# A nanobody against a MoaD/ThiS family protein

The target is a MoaD/ThiS family protein from a Deltaproteobacteria bacterium.

Target sequence: MLVRVEFVGLPELRKAAGSREISLELRNTTLGGLIGELERLHGPIARRSLLAPDGAQVDQSIQVLRNGSEWLSREDLGAPLRSGDRITFMLMVAGG

Starting nanobody, numbered sequentially rather than by an antibody scheme: QVQLQESGGGSVQAGGSLRLSCVASGSTSGIYAIDWYRQAPGKQRELVAGILSDGRTAYGDFVKGRFTISRDNAKNTVYLQMDSLKPEDTAVYYCAALTLSESDILYVYWGHGTQVTVSS

This is the structural model for those sequences.
Amino acid sequence: MLVRVEFVGLPELRKAAGSREISLELRNTTLGGLIGELERLHGPIARRSLLAPDGAQVDQSIQVLRNGSEWLSREDLGAPLRSGDRITFMLMVAGG
Amino acid sequence: QVQLQESGGGSVQAGGSLRLSCVASGSTSGIYAIDWYRQAPGKQRELVAGILSDGRTAYGDFVKGRFTISRDNAKNTVYLQMDSLKPEDTAVYYCAALTLSESDILYVYWGHGTQVTVSS
Repeated sequence: MLVRVEFVGLPELRKAAGSREISLELRNTTLGGLIGELERLHGPIARRSLLAPDGAQVDQSIQVLRNGSEWLSREDLGAPLRSGDRITFMLMVAGG
Repeated sequence: QVQLQESGGGSVQAGGSLRLSCVASGSTSGIYAIDWYRQAPGKQRELVAGILSDGRTAYGDFVKGRFTISRDNAKNTVYLQMDSLKPEDTAVYYCAALTLSESDILYVYWGHGTQVTVSS
């Protein structure tokens, strides 16, 4: 399954991936599978950047957007992805 | 350094409609998105809707087509049209501006919130 991944506000992970947007071939076609593939390809920075410390869900400071129109639950790493999906990970930092 | 001012909250009966407004001022260059969040007492703040700087819109799945986000660039204002309101929609609604720095850090700035109360 082919998906695209975009990183917003994640400069270390963008640098590790080499691009703001990348394409991935997934065997495990869930949100958790996507994050696992990012870790396999780009090292532990992916897990450290995207997952809560216990690894059971997406970190509370991360929003996950599908196709620019739907937020995915941080708590559901089992959420299924579809071929051609574009998944955006956004790290938010308090302003001011 | 973005300032946000919400308005348009109030009380309405179930099935009714409200339109929230969010006016952005200050250093508005670099805004990546303007979002609406809501927080009910005792609950975590949750994403309701967002509009990206390129015009794309996104919604939480609980919205189910009942709310519409839009933008008037001439007034630097983002609107949330809320239709078919339910008592479960009762919350303080917050506008948030997401700004992307030159260092690729996404900062969030919050408005003060506006109360929406939906009675059965």

Every structure and binding effect described here is computed, not measured.

## CDR1 and CDR3

Should the nanobody mutations I34T and S101T go into affinity maturation? Yes, they are predicted to boost binding, and this mutant becomes the reference. Neither position, in CDR1 and CDR3 respectively, touches the target steadily before or after. Nearby, the binder's L100 replaces L106 against the target's V8, and its D104 gains a hydrogen bond to the target's G9 backbone. The loop may be settling differently, though neither mutation can take the credit alone.

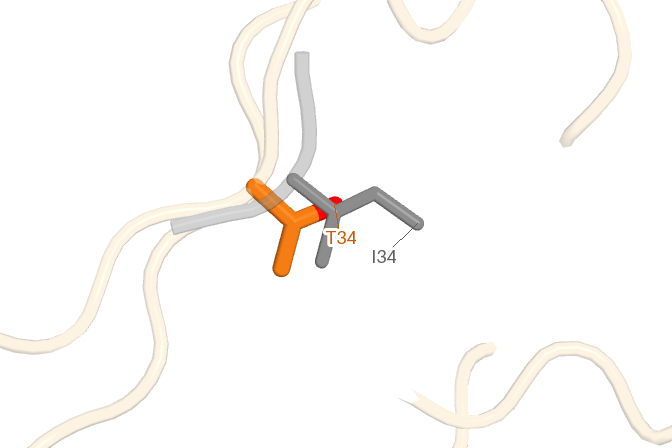
I34T, with no target residue close enough to draw; close-ups show old side chains in gray, new ones in orange and target residues in blue. Dashes in these pictures mark polar contacts in a single prediction; the text counts only contacts that most of the models share.

Does the CDR3 mutant with S103Y and D104T bind more tightly than the reference? No, predicted binding is far weaker, with no reliable pose. S103 only grazes the target's P11, but D104 both bonds to its G9 backbone and forms a salt bridge with its R14. Threonine cannot supply that negative charge, making D104T the likelier cause.

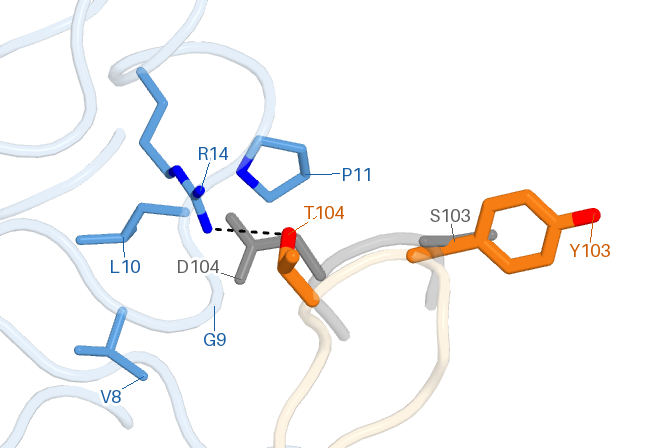
D104T and S103Y beside the target's G9, P11 and R14.

Is the effect of L106Y on affinity positive, negative or null? Strongly negative in the prediction, which finds no convincing complex. In CDR3, L106 rests against the target's L91 and pairs backbone to backbone with its V93. A long aromatic side chain may not fit while that pairing holds.

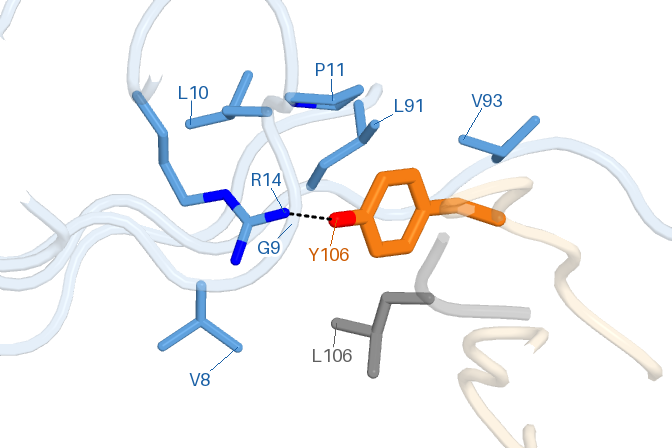
L106Y near the target's V8, L91 and V93.

## Around the target's M92

Does L98N bind less or more avidly than the reference? Much less avidly, according to the model, which cannot place it with confidence. L98, at the start of CDR3, lies against the target's M92. Asparagine is similar in size but polar, and probably a poor partner for a greasy methionine.

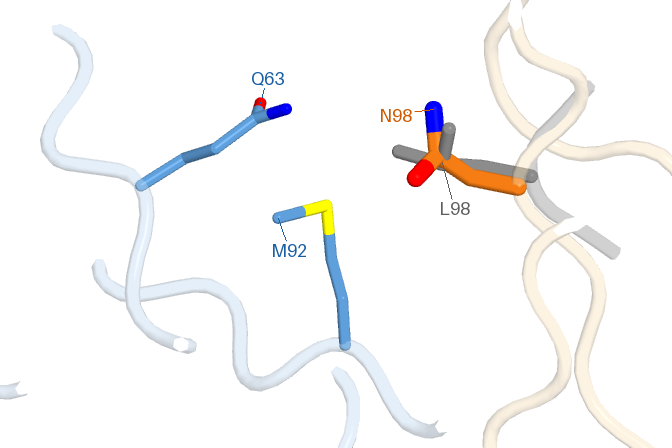
L98N laid onto the reference pose, with the target's Q63 and M92.

Are Y59W and L98F worth taking forward together? No, they are expected to undermine binding severely, and no dependable pose emerges. Y59 in CDR2 only brushes the target's S69 and W71. Phenylalanine keeps position 98 hydrophobic but may be too bulky beside the target's M92, although the tryptophan could also be responsible.

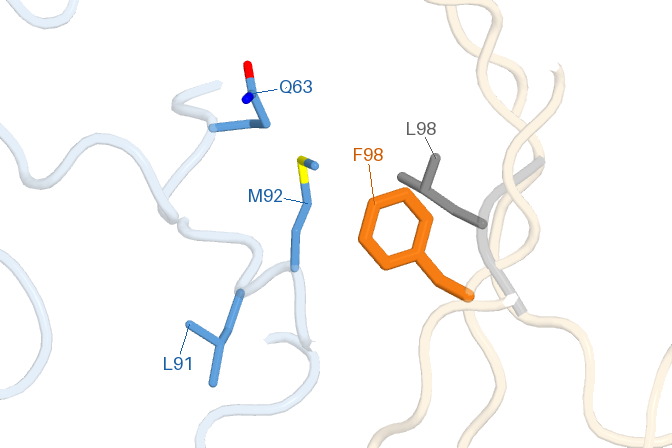
L98F near the target's Q63, L91 and M92.

Do Y59F and L98R tighten binding? No, the computed binding is far weaker, again without a trustworthy pose. Y59F removes a hydroxyl from a residue with little contact, while L98R puts a charge where leucine meets the target's M92. The arginine looks more disruptive, but this pair cannot separate the two.

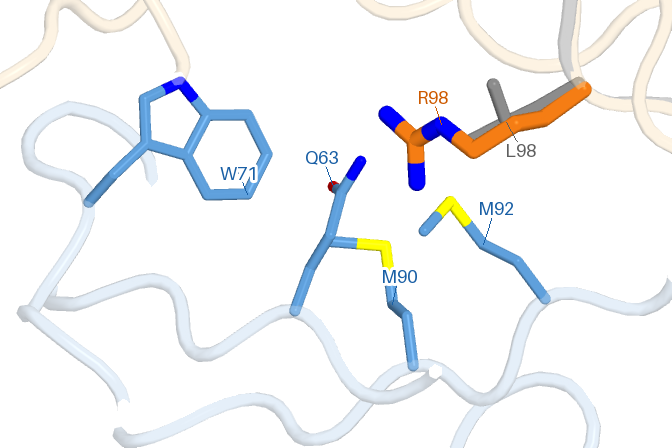
L98R laid onto the reference pose, with the target's Q63, W71, M90 and M92.

## Along CDR3 and beside the target's Q63

What does D104S do to affinity? Its predicted effect is strongly negative, and the model settles on no clear pose. Serine can form hydrogen bonds, but it is shorter than aspartate and uncharged. This single mutation shows that position 104 matters, probably through aspartate's hold on the target's R14 and G9.

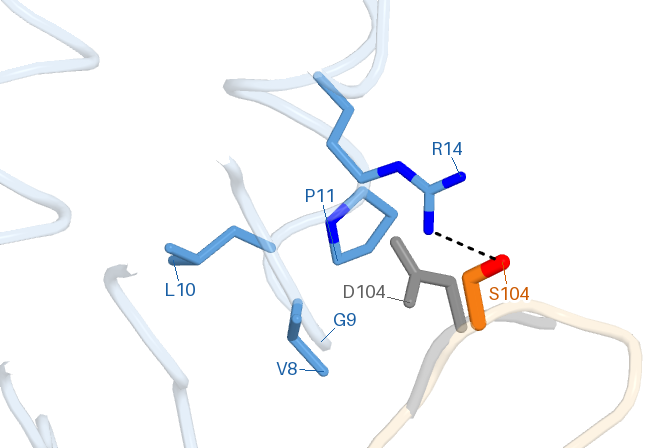
D104S near the target's G9 and R14.

Is the mutant with L106A and Y107S a more or less avid binder? Far less avid, by prediction, with its placement uncertain. L106 covers the target's L91, and Y107 lies over its V93 and G95. Shrinking both presumably strips away the packing that supports CDR3's backbone pairing with the target.

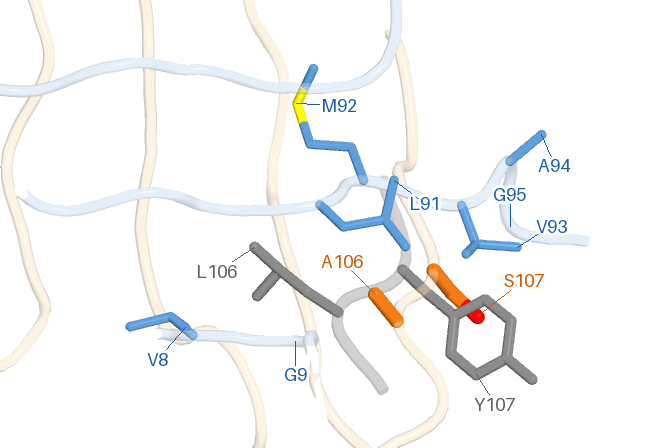
L106A and Y107S laid onto the reference pose, with the target's L91, V93 and G95.

Should D35R and I105M be kept? No, modelled binding falls sharply and no credible pose remains. D35 in CDR1 hydrogen-bonds to the target's Q63, and I105 in CDR3 sits against its V93. Methionine preserves hydrophobic character, whereas arginine reverses a charge and adds length, so D35R is the stronger suspect, though it is not tested alone.

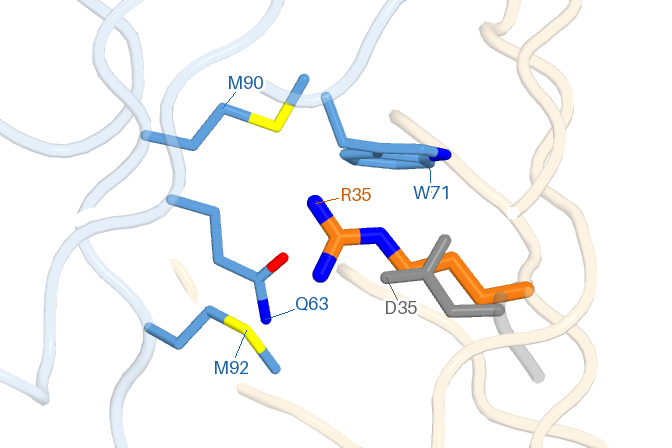
D35R near the target's Q63, W71, M90 and M92.

Does S103Y on its own bind more tightly than the reference? No, about as tightly in the prediction, so the reference stands. Tyrosine skims the target's P11 just as serine does. This tolerance points to D104T as the cause of the earlier loss when the two were combined.

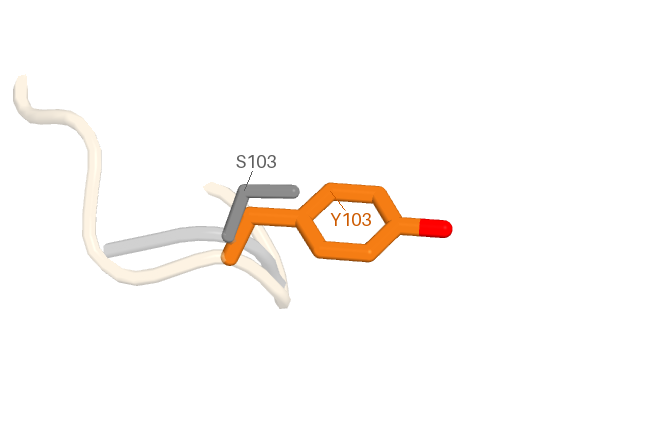
S103Y, with no target residue close enough to draw.

Is the combined effect of D104T and Y107V positive, negative or null? The computed effect is heavily negative, leaving no reliable pose. Threonine again removes the charge facing the target's R14, while valine offers its V93 and G95 less surface than tyrosine does. Losing the aspartate could be enough, so this says little about valine.

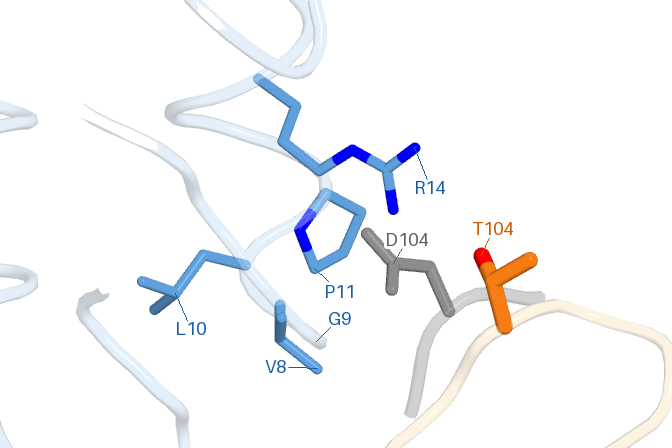
D104T near the target's G9 and R14.

Does Y107W make for more or less avid binding? Less avid, the model says. Tryptophan keeps tyrosine's contacts with the target's V93 and G95 and also reaches its A94. Those contacts do not explain the decline, but they show that touching more of the target need not help.

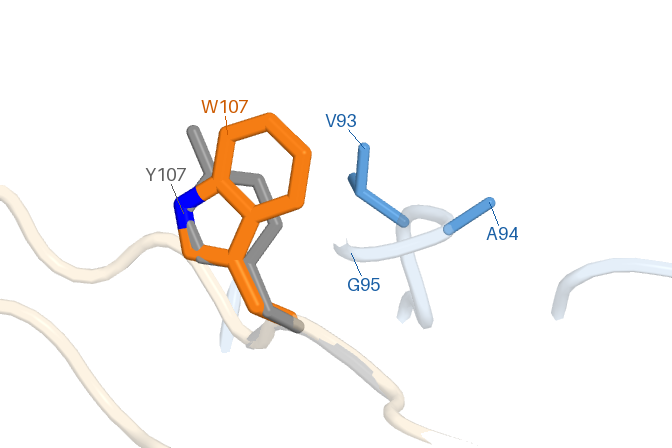
Y107W beside the target's V93, A94 and G95.

## The target's strand face and the loops around it

Does A33M belong in the next round? Yes, it is predicted to boost binding greatly, and it joins I34T and S101T in the new reference. Alanine at this CDR1 position makes no steady contact, whereas methionine reaches the target's W71 and M90. Its long, flexible side chain probably fills unused space over this hydrophobic patch. The binder's L106 also regains contact with the target's V8.

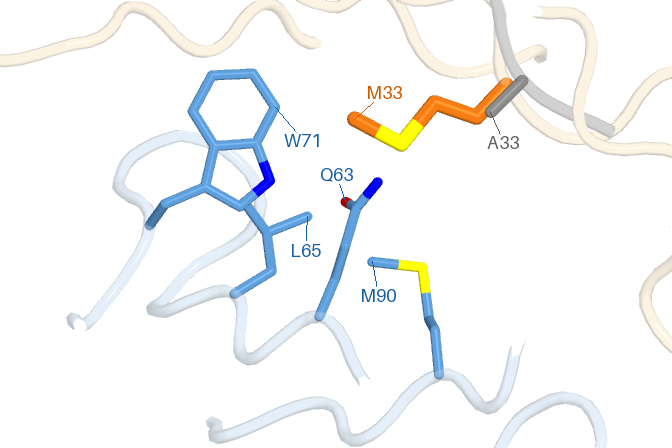
A33M among the target's Q63, L65, W71 and M90.

Do T57K and L106T together bind more tightly than this reference? No, far less tightly in the model. In CDR2, lysine only grazes the target's G68 and S69, as threonine does. T106 still meets the target's V8, and adds contact with its G9 and a hydrogen bond to its L91 backbone. However, leucine's packing against the target's M90 and L91 and backbone pairing with its V93 disappear, and the binder's Y107 slips off V93. That suggests L106T does most of the damage.

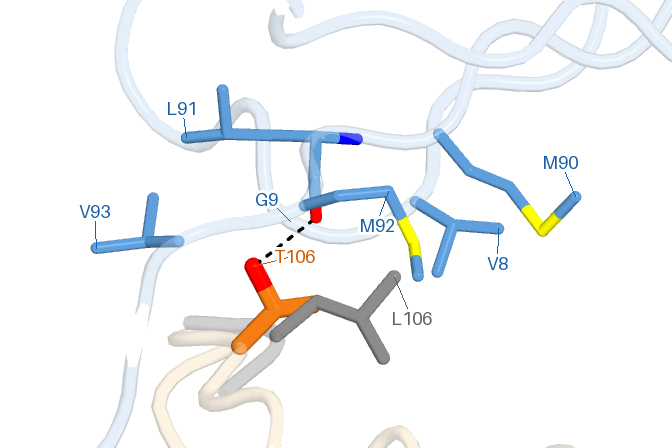
L106T near the target's V8, G9, M90, L91 and V93.

How do L52V and L98Q affect affinity? Very negatively, by prediction. The shorter valine in CDR2 loses leucine's contact with the target's L65. Q98 still touches the target's M92, but with a polar side chain. The binder's D35 also loses its hydrogen bond to the target's Q63, and its R56 sits near the target's like-charged R86. Although the binder's L106 gains contact with M92, the overall fit seems poorer, and either mutation could contribute.

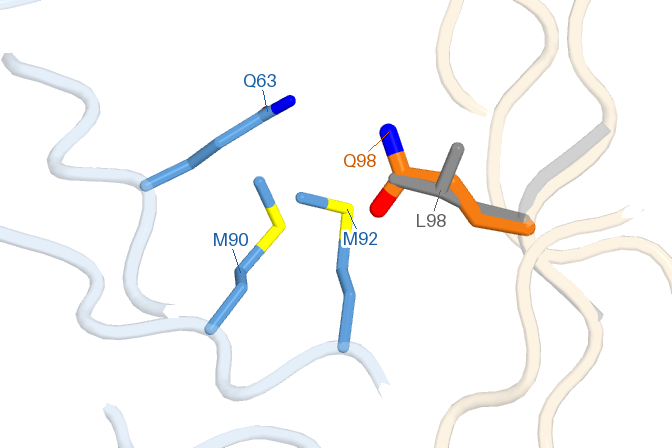
L98Q near the target's Q63, M90 and M92.

Is T101G more or less avid than the reference? Much less avid, as modelled, although neither residue touches the target steadily. The binder's Y32 and L100 leave the target's V8, and its D104 loses the bond to the target's G9. New hydrogen bonds, from the binder's Q44 to the target's R74 and from the Y59 backbone to the target's S69 and W71, do not compensate. Glycine may loosen a loop that serine or threonine holds in shape.

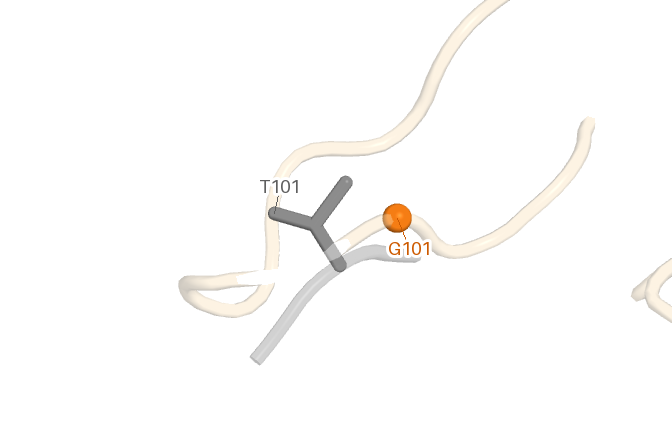
T101G, with no target residue close enough to draw.

Should Y32W and Y59W advance? No, they are expected to weaken binding greatly. In CDR1, W32 keeps tyrosine's contacts with the target's V8 and M90, while W59 gains a backbone hydrogen bond to its S69. But the binder's M33 loses the target's M90, and D35 loses the target's Q63. The larger rings may displace CDR1, though neither is isolated here.

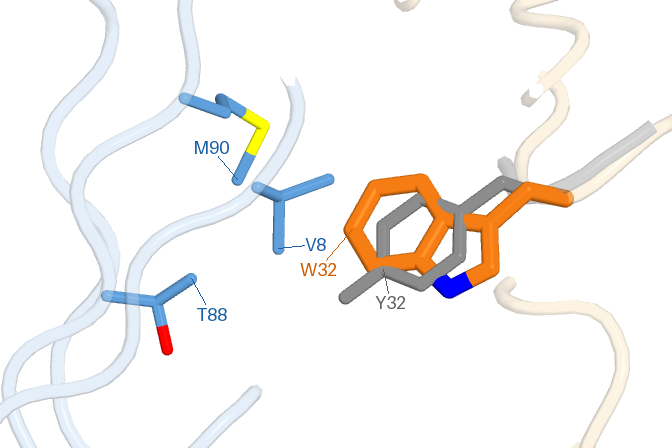
Y32W beside the target's V8, T88 and M90.

Does Y32F bind more tightly than the reference? No, predicted binding is far weaker, and the pose becomes uncertain. Phenylalanine lacks only the hydroxyl of the tyrosine that lies against the target's V8 and M90. That hydroxyl shows no hydrogen bond to the target, so the contacts leave this result unexplained.

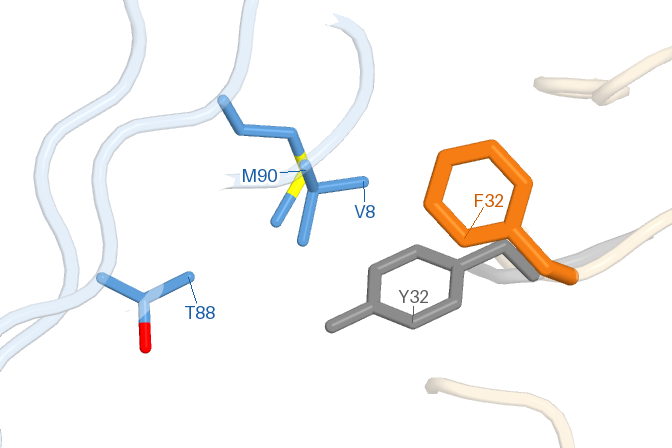
Y32F beside the target's V8, T88 and M90.

Is the effect of S103R and D104Q positive, negative or null? Strongly negative, in the computation. R103 only brushes the target's P11, like serine. Q104 touches and hydrogen-bonds to the target's R14, but the salt bridge and the bond to its G9 are gone. As with serine and threonine, a neutral residue seems unable to replace aspartate, though the added arginine may contribute.

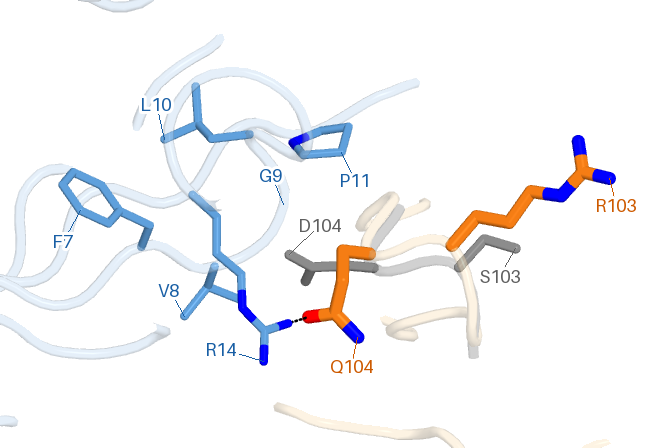
D104Q and S103R near the target's G9, P11 and R14.

## What this target wants

The best design carries A33M, I34T and S101T. It is predicted to bind far better than the starting nanobody, with a confidently modelled interface.

Final sequence: QVQLQESGGGSVQAGGSLRLSCVASGSTSGIYMTDWYRQAPGKQRELVAGILSDGRTAYGDFVKGRFTISRDNAKNTVYLQMDSLKPEDTAVYYCAALTLTESDILYVYWGHGTQVTVSS

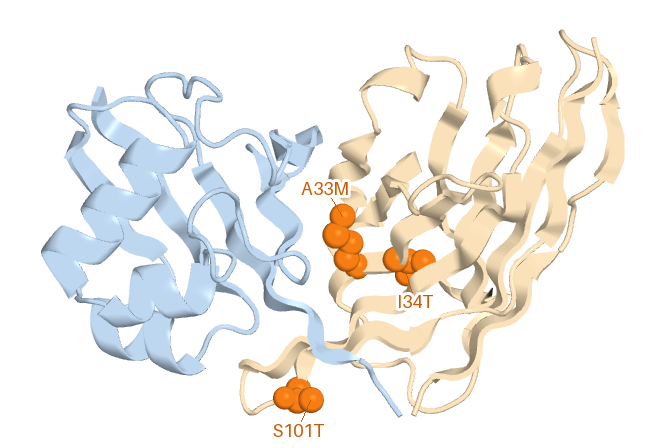
The final complex, with the target in pale blue, the binder in pale orange and the mutated side chains as orange spheres.

The predictions favor hydrophobic side chains of well-matched size over the target's strands: methionine at binder position 33 against W71 and M90, leucine at 98 against M92, and leucine at 106 against V8, M90 and L91. Tyrosine is preferred at binder position 32, over the target's V8 and M90, and at 107, over its V93 and G95. The backbones of the binder's L106 and V108 pair with the target's V93 and G95, an arrangement worth preserving.

Among polar contacts, the models favor aspartate at binder position 104, facing the target's R14 and G9, and retain hydrogen bonds from the binder's D35 and Y37 to the target's Q63. Binder position 103 tolerates tyrosine without gain.

The predictions argue against neutralizing 104, putting glycine at 101, swapping the tyrosines at 32 or 107 for other rings, and replacing the leucines at 98 or 106 with polar or bulkier residues. The largest predicted gain comes from extending a small side chain onto an unused hydrophobic patch while leaving the existing anchors in place.